# Fitting a nanobody to a FadR-family regulator

How do you grip a surface where greasy side chains sit among charged ones? Covering hydrophobic groups pays, but taking water away from a charge is costly unless a polar partner replaces it. That is the problem a nanobody faces on this FadR-family DNA-binding transcriptional regulator from Actinomycetes.

Target sequence: MTSPDPAAGGHLERSALGSRVTDLFRAQITDGAWPVGSKIPVEAELVAWSGAGRNTVREAIGSLVQAGLLRREQGRGTFVVSTSDVSASMSRRAASIPRREGLELRLVLDAAAARIAAGRRDEADVTTLLELVRARQEAWVSGDEAARVQADSALHLAVVRATHNTLLVEVYAGLLSVFEEVLVDDVASETDHLAQLHQDLVDAIVAQDGTGAADTMSALLQPMIDELG

Starting nanobody: QLQLQESGPGLVKPSETLSLTCTVSGGPVLSGNYQFGWIRQPPGKGLEWIGHISFRGKIYYNPSLENRVTISVDTSKNQFSLKLSSVTAADTAVYYCARSEFPSVKFEHRGQGTLVTVSS

Structure prediction before any mutation:
């Protein structure tokens, strides 16, 4: 199929083919056939493989780069950077938001997610949440600030996963780097009260207490916001 | 030493379904990093990828053919098959089953090929 399809011959059929080629390539990324971090096949292979013209392949790849799923690295090829254009868009936007706005957004999302998670969590979620709250406490005792942030993020992401709302998880995952940055050094100092609040949060979700989970999440984050004045 | 052998009718009437089977020997059809698929070469033209089974078992189709093509796998017989519906003379080609090692999509390791002619 080296020429435009003679049956259509026109702009519409070529536009539909270009969209299908883009969808084929996107499926490689979203389905994990091209894993995050991997180099995708070179343009010539994609042309031969897809049967589409060189310009169609370039446009499809360019569209996926613009969506944030791929990144061109001059002289090295094109690499997969994300499986979700929603998450990639959130991460790009979030790179420069003010700390107060980041904490406020986190409060809105985490408190609502905690309430929903309490109503939707399953037994695997309970096991994961109990493991992660323990790991968080261990990371705080260790004194390693990077480990503390990672453990905190893992726990809060698990709460969002317990909502079983796929789009919410995608949005939240794309904001994790922002949330990690706004947790800066002043939240790395944990008190017994803050450690207890994280345990209370998990306990409320386990007990299916949505109001209690949301109130606990607010108690964790609102003081950080208040300190910013 | 994976080996690939095509089988199926060489003559198909227009509007009918072209059906081919590839038998894989020397290893399982869903194993390792291998991807298995179908390509064809119409007379006087280059090779055209039809579709393939990825190493994870998911099936991908050439977008220009996807409305007419079905690939299936039978692991108990270590075979995979091609069905192409509503054929016309334009579907006359040498058909190859082929394999490629992930992430390549070159499919340079092929069976002997079988000519399928679409004619009334």
């Amino acid at each position: 199929m080296t020429s435009p399809d003679p049956a259509a011959g026109g702009h519409l059929e070529r536009s539909a083919l270009g969209s299908r080629v883009t969808d084929l390539f996107r499926a490689q990324i979203t389905d994990g056939a091209w894993p995050v971090g991997s180099k995708i096949p070179v343009e010539a292979e994609l042309v031969a493989w897809s049967g589409a013209g060189r310009n169609t392949v370039r446009e499809a790849i360019g569209s996926l780069v613009q969506a944030g799923l791929l990144r061109r690295e001059q002289g090295r090829g094109t690499f997969v950077v994300s499986t979700s254009d929603v998450s990639a868009s959130m991460s790009r936007r979030a790179a420069s938001i003010p700390r107060r706005e980041g904490l406020e957004l986190r409060l809105v999302l985490d408190a609502a997610a905690a309430r929903i998670a309490a109503g939707r969590r399953d037994e695997a979620d309970v096991t994961t949440l109990l493991e992660l709250v323990r790991a968080r406490q261990e990371a705080w005792v260790s004194g390693d600030e990077a480990a503390r942030v990672q453990a905190d993020s893992a726990l809060h992401l698990a709460v969002v996963r317990a909502t079983h709302n796929t789009l919410l998880v995608e949005v939240y995952a794309g904001l994790l780097s922002v949330f990690e940055e706004v947790l800066v050094d002043d939240v790395a100092s944990e008190t017994d009260h803050l450690a207890q609040l994280h345990q209370d949060l998990v306990d409320a979700i386990v007990a299916q207490d949505g109001t209690g989970a949301a109130d606990t999440m607010s108690a964790l984050l609102q003081p950080m916001i208040d300190e910013l004045g | 030493q994976l080996q690939l052998q095509e089988s199926g009718p060489g003559l198909v009437k227009p509007s009918e379904t072209l059906s081919l089977t590839c038998t894989v020997s020397g290893g399982p059809v869903l194993s390792g990093n291998y991807q298995f698929g179908w390509i064809r070469q119409p007379p006087g033209k280059g090779l055209e990828w039809i579709g393939h089974i990825s190493f994870r078992g998911k099936i991908y189709y050439n977008p220009s053919l996807e409305n007419r093509v079905t690939i299936s796998v039978d692991t108990s017989k270590n075979q995979f098959s091609l069905k192409l519906s509503s054929v016309t003379a334009a579907d006359t080609a040498v058909y190859y089953c082929a394999r490629s090692e992930f992430p390549s999509v070159k499919f340079e390791h092929r069976g002997q090929g079988t000519l399928v002619t679409v004619s009334s």

Every structure and binding effect here is a model's presumably sensible guess, not a measurement. Each mutant is built on and compared with the incumbent, the best design so far. Numbering runs sequentially along each chain, and mutations always belong to the binder.

## Arg56Leu + Phe107Tyr

Arg56 in CDR2 hydrogen-bonds to the backbone of target Gly32, while Phe107 in CDR3 grazes target Trp49. Does this mutant retain less affinity than the starting design?

Yes, it is predicted to retain less. It has no reliable modelled placement. Leucine cannot replace arginine's hydrogen bond, but either mutation could be responsible.

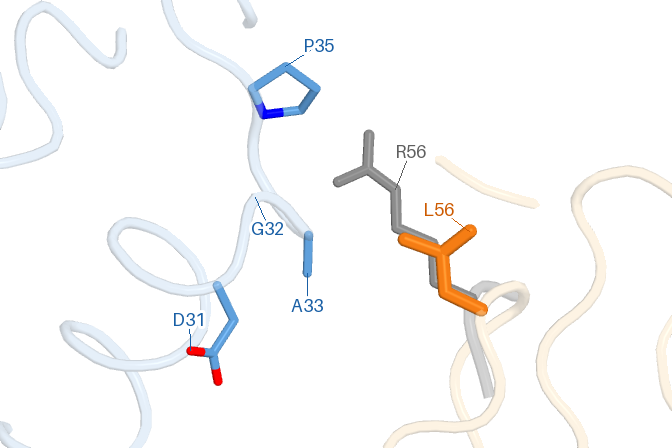
Arg56Leu overlaid on the earlier pose, with the old side chain gray, the new one orange, and target Asp31, Gly32, Ala33 and Pro35 blue. Throughout, dashed lines are the polar contacts of just the one model drawn; a bond that most other predictions lack is treated as absent in the text.

## Arg56Leu + Tyr60Gln

Arg56 again starts out bonded to target Gly32. Tyr60 in CDR2 lies against target Leu24 and Gln28 and hydrogen-bonds to Asp31. True or false: this mutant binds less tightly?

True, its predicted binding is weaker. Its contacts are uncertain, though glutamine would plausibly cover leucine less well than an aromatic ring does.

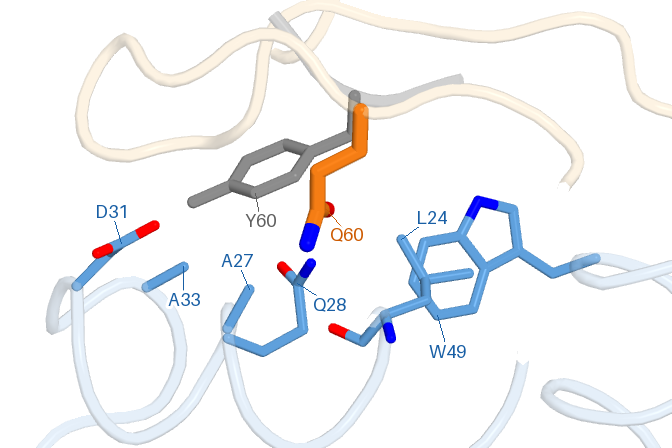
Tyr60Gln overlaid on the earlier pose, near target Leu24, Gln28 and Asp31.

## Tyr60Asn + Val105Ala

This pair shrinks the same tyrosine and CDR3's Val105, which rests against target Glu45 and Trp49. Does it strengthen binding?

No, computed binding gets weaker. No dependable pose emerges, but both mutations remove nonpolar surface, which may loosen the fit.

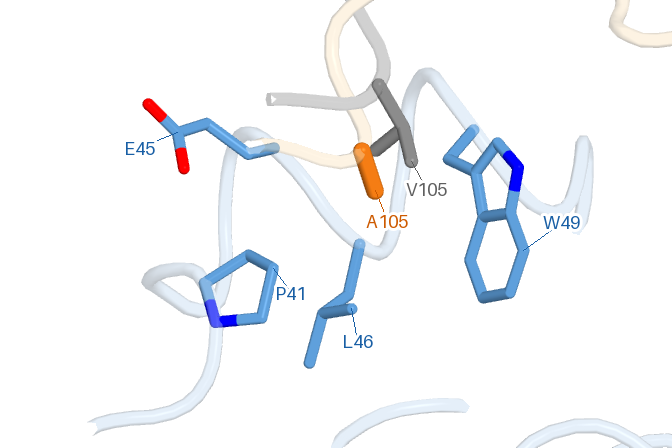
Val105Ala beside target Pro41, Glu45, Leu46 and Trp49.

## Tyr61Ile + Val105Ala

Tyr61 in CDR2 only brushes target Leu24, while Val105 meets target Glu45 and Trp49. Should we worry about changing both?

Yes, binding is predicted to worsen, so the starting design stays. The geometry is unresolved. Val105Ala is a recurring suspect, but has not been isolated.

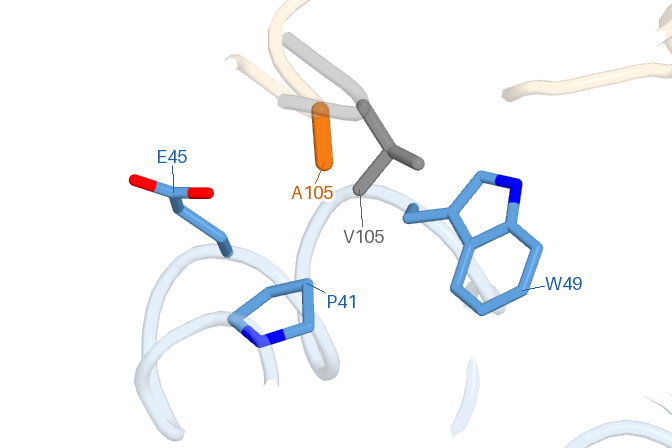
Val105Ala overlaid on the earlier pose, near target Pro41, Glu45 and Trp49.

## Val105Ile

Here the valine against target Glu45 and Trp49 grows by one carbon. What does that do to binding?

It enhances predicted binding, and this mutant becomes the incumbent. Ile105 keeps both neighbors and also reaches target Pro41, probably filling space that valine leaves open.

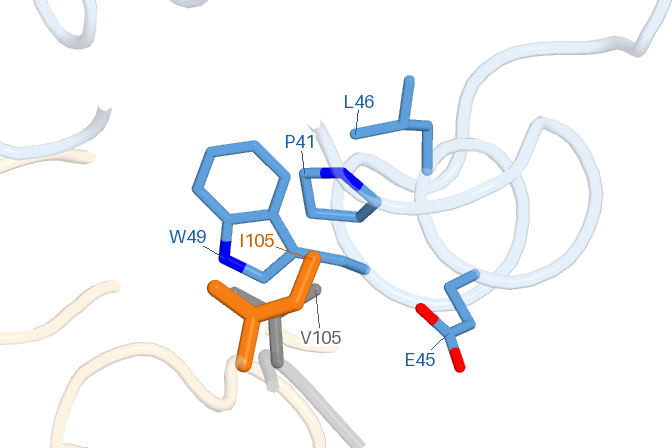
Val105Ile among target Pro41, Glu45, Leu46 and Trp49.

## Phe55His + Phe102Pro

Phe55 in CDR2 skims target Gly32 and Ala33, and Phe102 in CDR3 leans on target Pro35. Does this mutant retain less affinity than the incumbent?

No, it is predicted to hold far more, and both mutations carry forward. His55 settles against target Asp31, Gly32 and Ala33, and Pro102 against target Ala33. Elsewhere, binder Ser54 gains a hydrogen bond to target Asp31, binder Arg56 touches that aspartate, and framework Pro63 reaches target Leu17. Smaller rings may let the loops seat more closely, though the credit belongs to the pair.

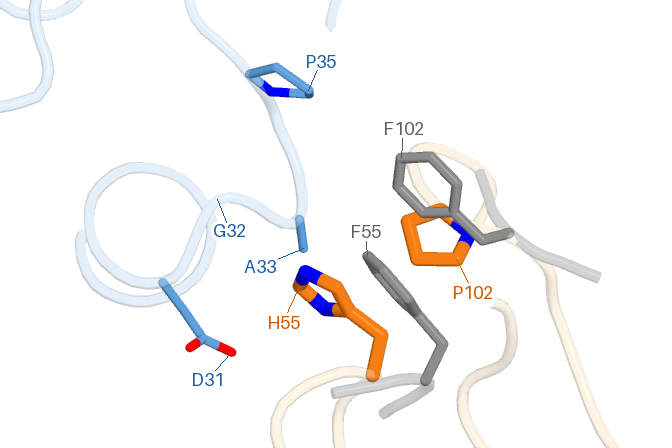
Phe55His + Phe102Pro with target Asp31, Gly32, Ala33 and Pro35.

## His55Phe

His55, lying along target Asp31, Gly32 and Ala33, returns to phenylalanine. True or false: this mutant binds less tightly?

False; modelled binding is roughly equal, and His55 stays. Phe55 keeps target Gly32 and Ala33 but not Asp31, and binder Pro63 leaves target Leu17. This points to Phe102Pro as the main source of the preceding gain.

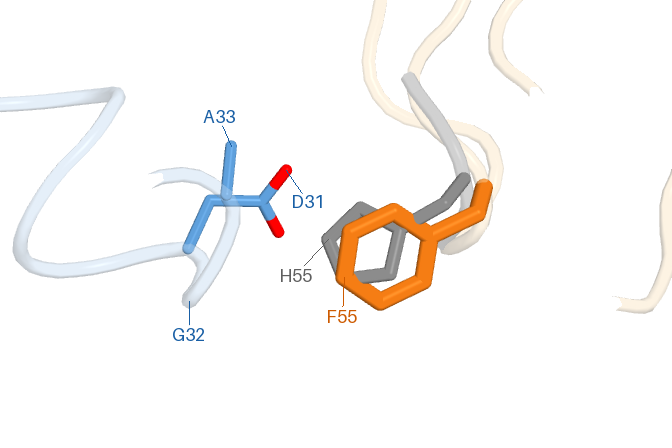
His55Phe beside target Asp31, Gly32 and Ala33.

## Lys58Asn + Ile105Met

Lys58 in CDR2 now makes only glancing contact with target Asp31, while Ile105 sits against target Pro41, Glu45 and Trp49. Does this pair strengthen binding?

Yes, predicted binding strengthens, giving a new incumbent. Asn58 hydrogen-bonds to target Asp31. Met105 lies against target Gln28, Trp34 and Trp49, and a backbone hydrogen bond links it to target Glu45, although binder Lys106 loses its salt bridge there. Flexible, sulfur-bearing methionine often suits aromatic neighbors, but either mutation could drive the gain.

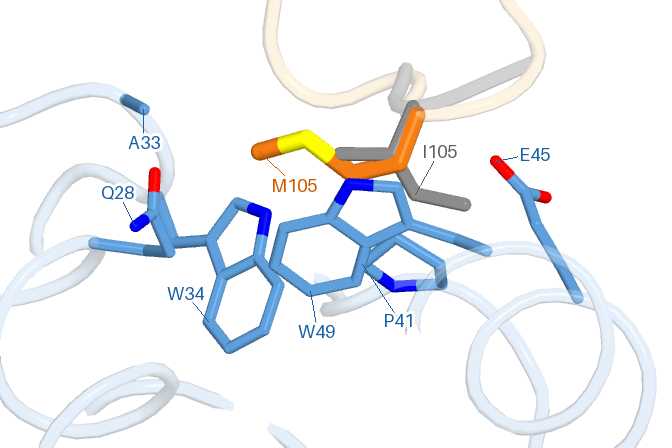
Ile105Met among target Gln28, Trp34, Pro41, Glu45 and Trp49.

## His52Ser + His55Gln

In CDR2, His52 touches target Trp49, and His55 covers target Gly32 and Ala33. Might replacing both wreck binding?

No, the prediction seems to leave binding alone, and the incumbent stands. Neither new residue keeps a stable target contact, suggesting that these histidines contribute little.

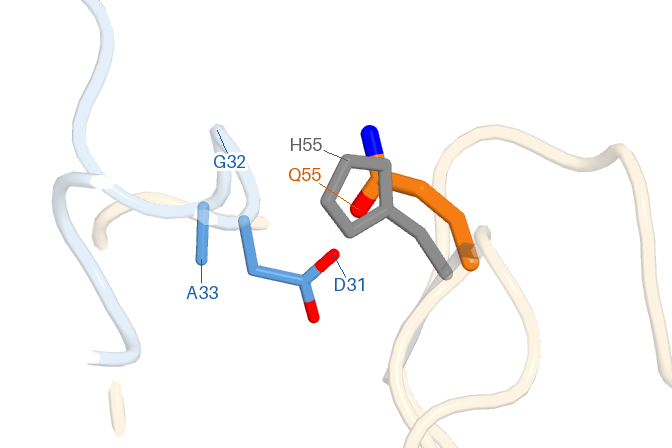
His55Gln near target Asp31, Gly32 and Ala33.

## Ile59Pro + Pro102Phe

Ile59 in CDR2 has no lasting contact with the target, while Pro102 rests on target Ala33. What does this pair do?

It leaves computed binding about unchanged and is not kept. Pro59 stays out of contact, and Phe102 still meets target Ala33. Binder Arg56 gains a salt bridge to target Asp31, while binder His55 and Phe107 lose target Ala33 and Trp49, respectively. Proline at 102 thus looks dispensable in this setting; the contacts do not clearly explain why.

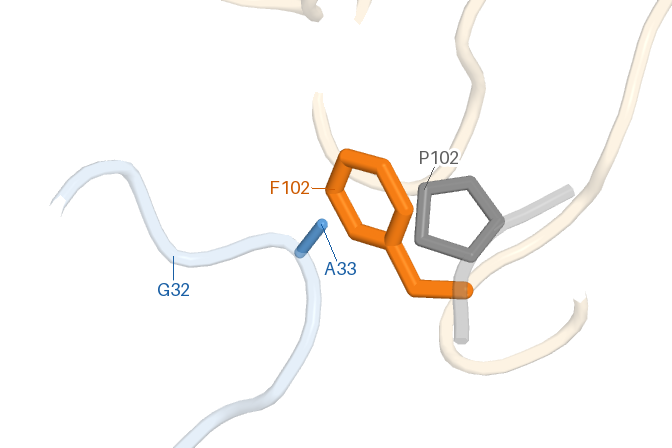
Pro102Phe beside target Gly32 and Ala33.

## Ser54Ala + Phe107Leu

Ser54 in CDR2 hydrogen-bonds to target Asp31, and Phe107 now presses against target Trp49. Does this mutant retain less affinity?

Yes, far less in the prediction, so it is dropped. Neither replacement holds a target contact, though binder Lys106 gains a backbone hydrogen bond to target Glu45. The cost probably comes from removing the aspartate's hydroxyl partner, the tryptophan's aromatic partner, or both.

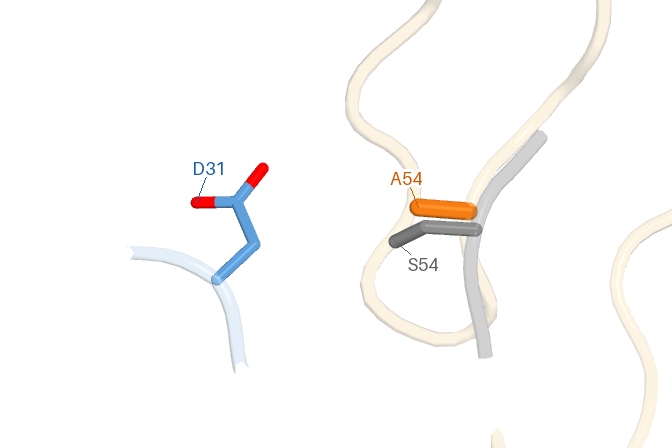
Ser54Ala next to target Asp31.

## Lys106Ile

Lys106 in CDR3 lies alongside target Glu45. True or false: isoleucine here makes binding less tight?

False; predicted binding is roughly equal, and lysine stays. Ile106 touches the same glutamate, so the positive charge appears unnecessary.

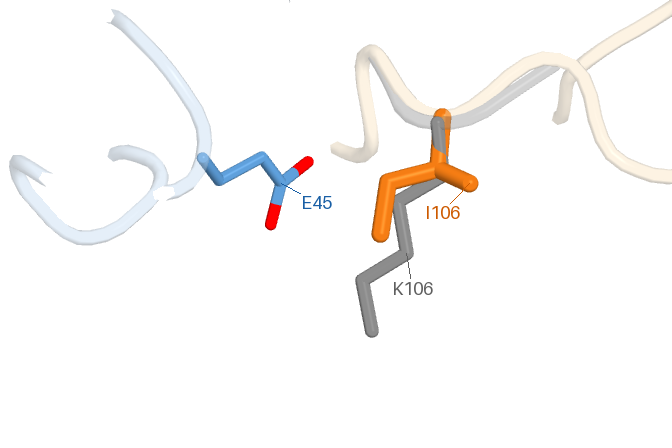
Lys106Ile next to target Glu45.

## His55Arg + Met105Glu

His55 borders target Gly32 and Ala33, and Met105 nestles among target Gln28, Trp34 and Trp49. Does putting charges at both positions strengthen binding?

No, modelled binding gets far weaker, and the incumbent holds. The mutant cannot be placed with confidence. A carboxylate among tryptophans and near target Glu45 would likely be costly, although the arginine may contribute too.

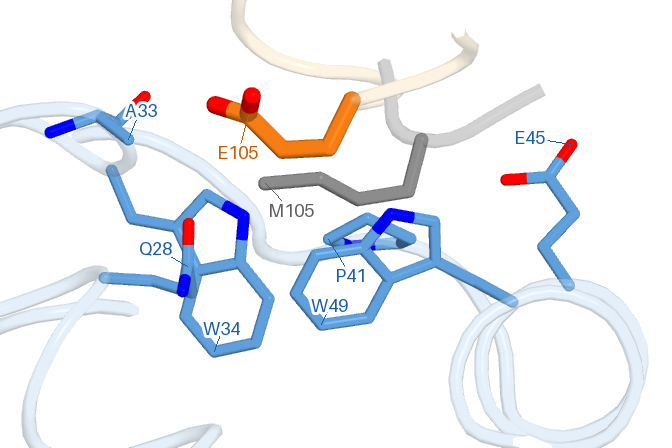
Met105Glu among target Gln28, Trp34, Glu45 and Trp49.

## His55Phe

This mutation returns, now alongside Asn58 and Met105, with His55 touching target Gly32 and Ala33. Is there cause for worry?

No, predicted binding seems undisturbed, and the incumbent remains. Phe55 touches only target Gly32, while binder Arg56 gains a salt bridge to target Asp31. The position apparently accepts either ring.

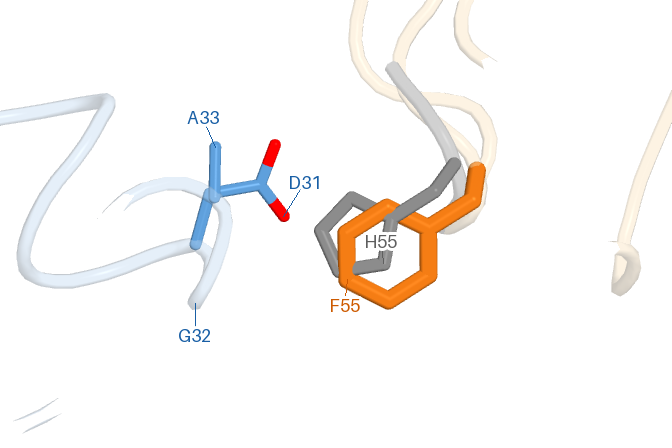
His55Phe with target Asp31, Gly32 and Ala33.

## What this target wants

The best design carries Phe55His + Lys58Asn + Phe102Pro + Val105Met and is predicted to bind far better than the start, with a confidently modelled interface.

Final sequence: QLQLQESGPGLVKPSETLSLTCTVSGGPVLSGNYQFGWIRQPPGKGLEWIGHISHRGNIYYNPSLENRVTISVDTSKNQFSLKLSSVTAADTAVYYCARSEPPSMKFEHRGQGTLVTVSS

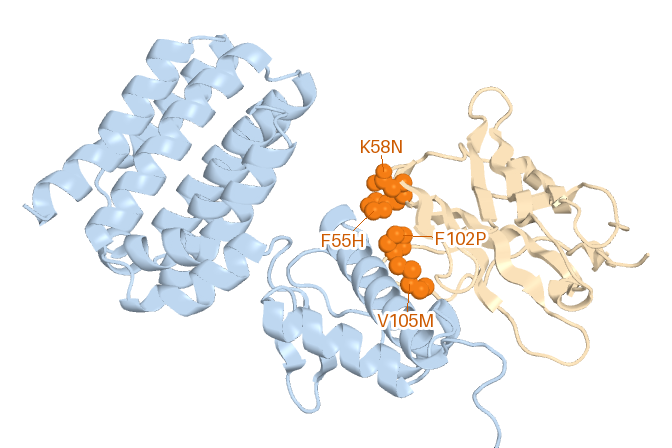
The final complex, with the target pale blue, the binder pale orange and side chains that differ from the start as orange spheres.

The predictions favor neutral hydrogen-bond donors around target Asp31, supplied by binder Ser54, Asn58 and Tyr60. They also favor hydrophobic cover for the target's tryptophans, from binder Met105 and Phe107. At 105, isoleucine's advantage over valine is shown alone; the other preferences rest on paired mutations. The untested framework completes the interface: binder Trp49 and Pro63 cover target Leu24, and binder Glu66 forms a salt bridge with target Arg20.

Proline at binder position 102 seems helpful in some settings, while 52, 55 and 106 tolerate some change. The predictions argue against shrinking or charging residue 105, putting leucine at 56, or stripping the target's aspartate and tryptophans of their main partners.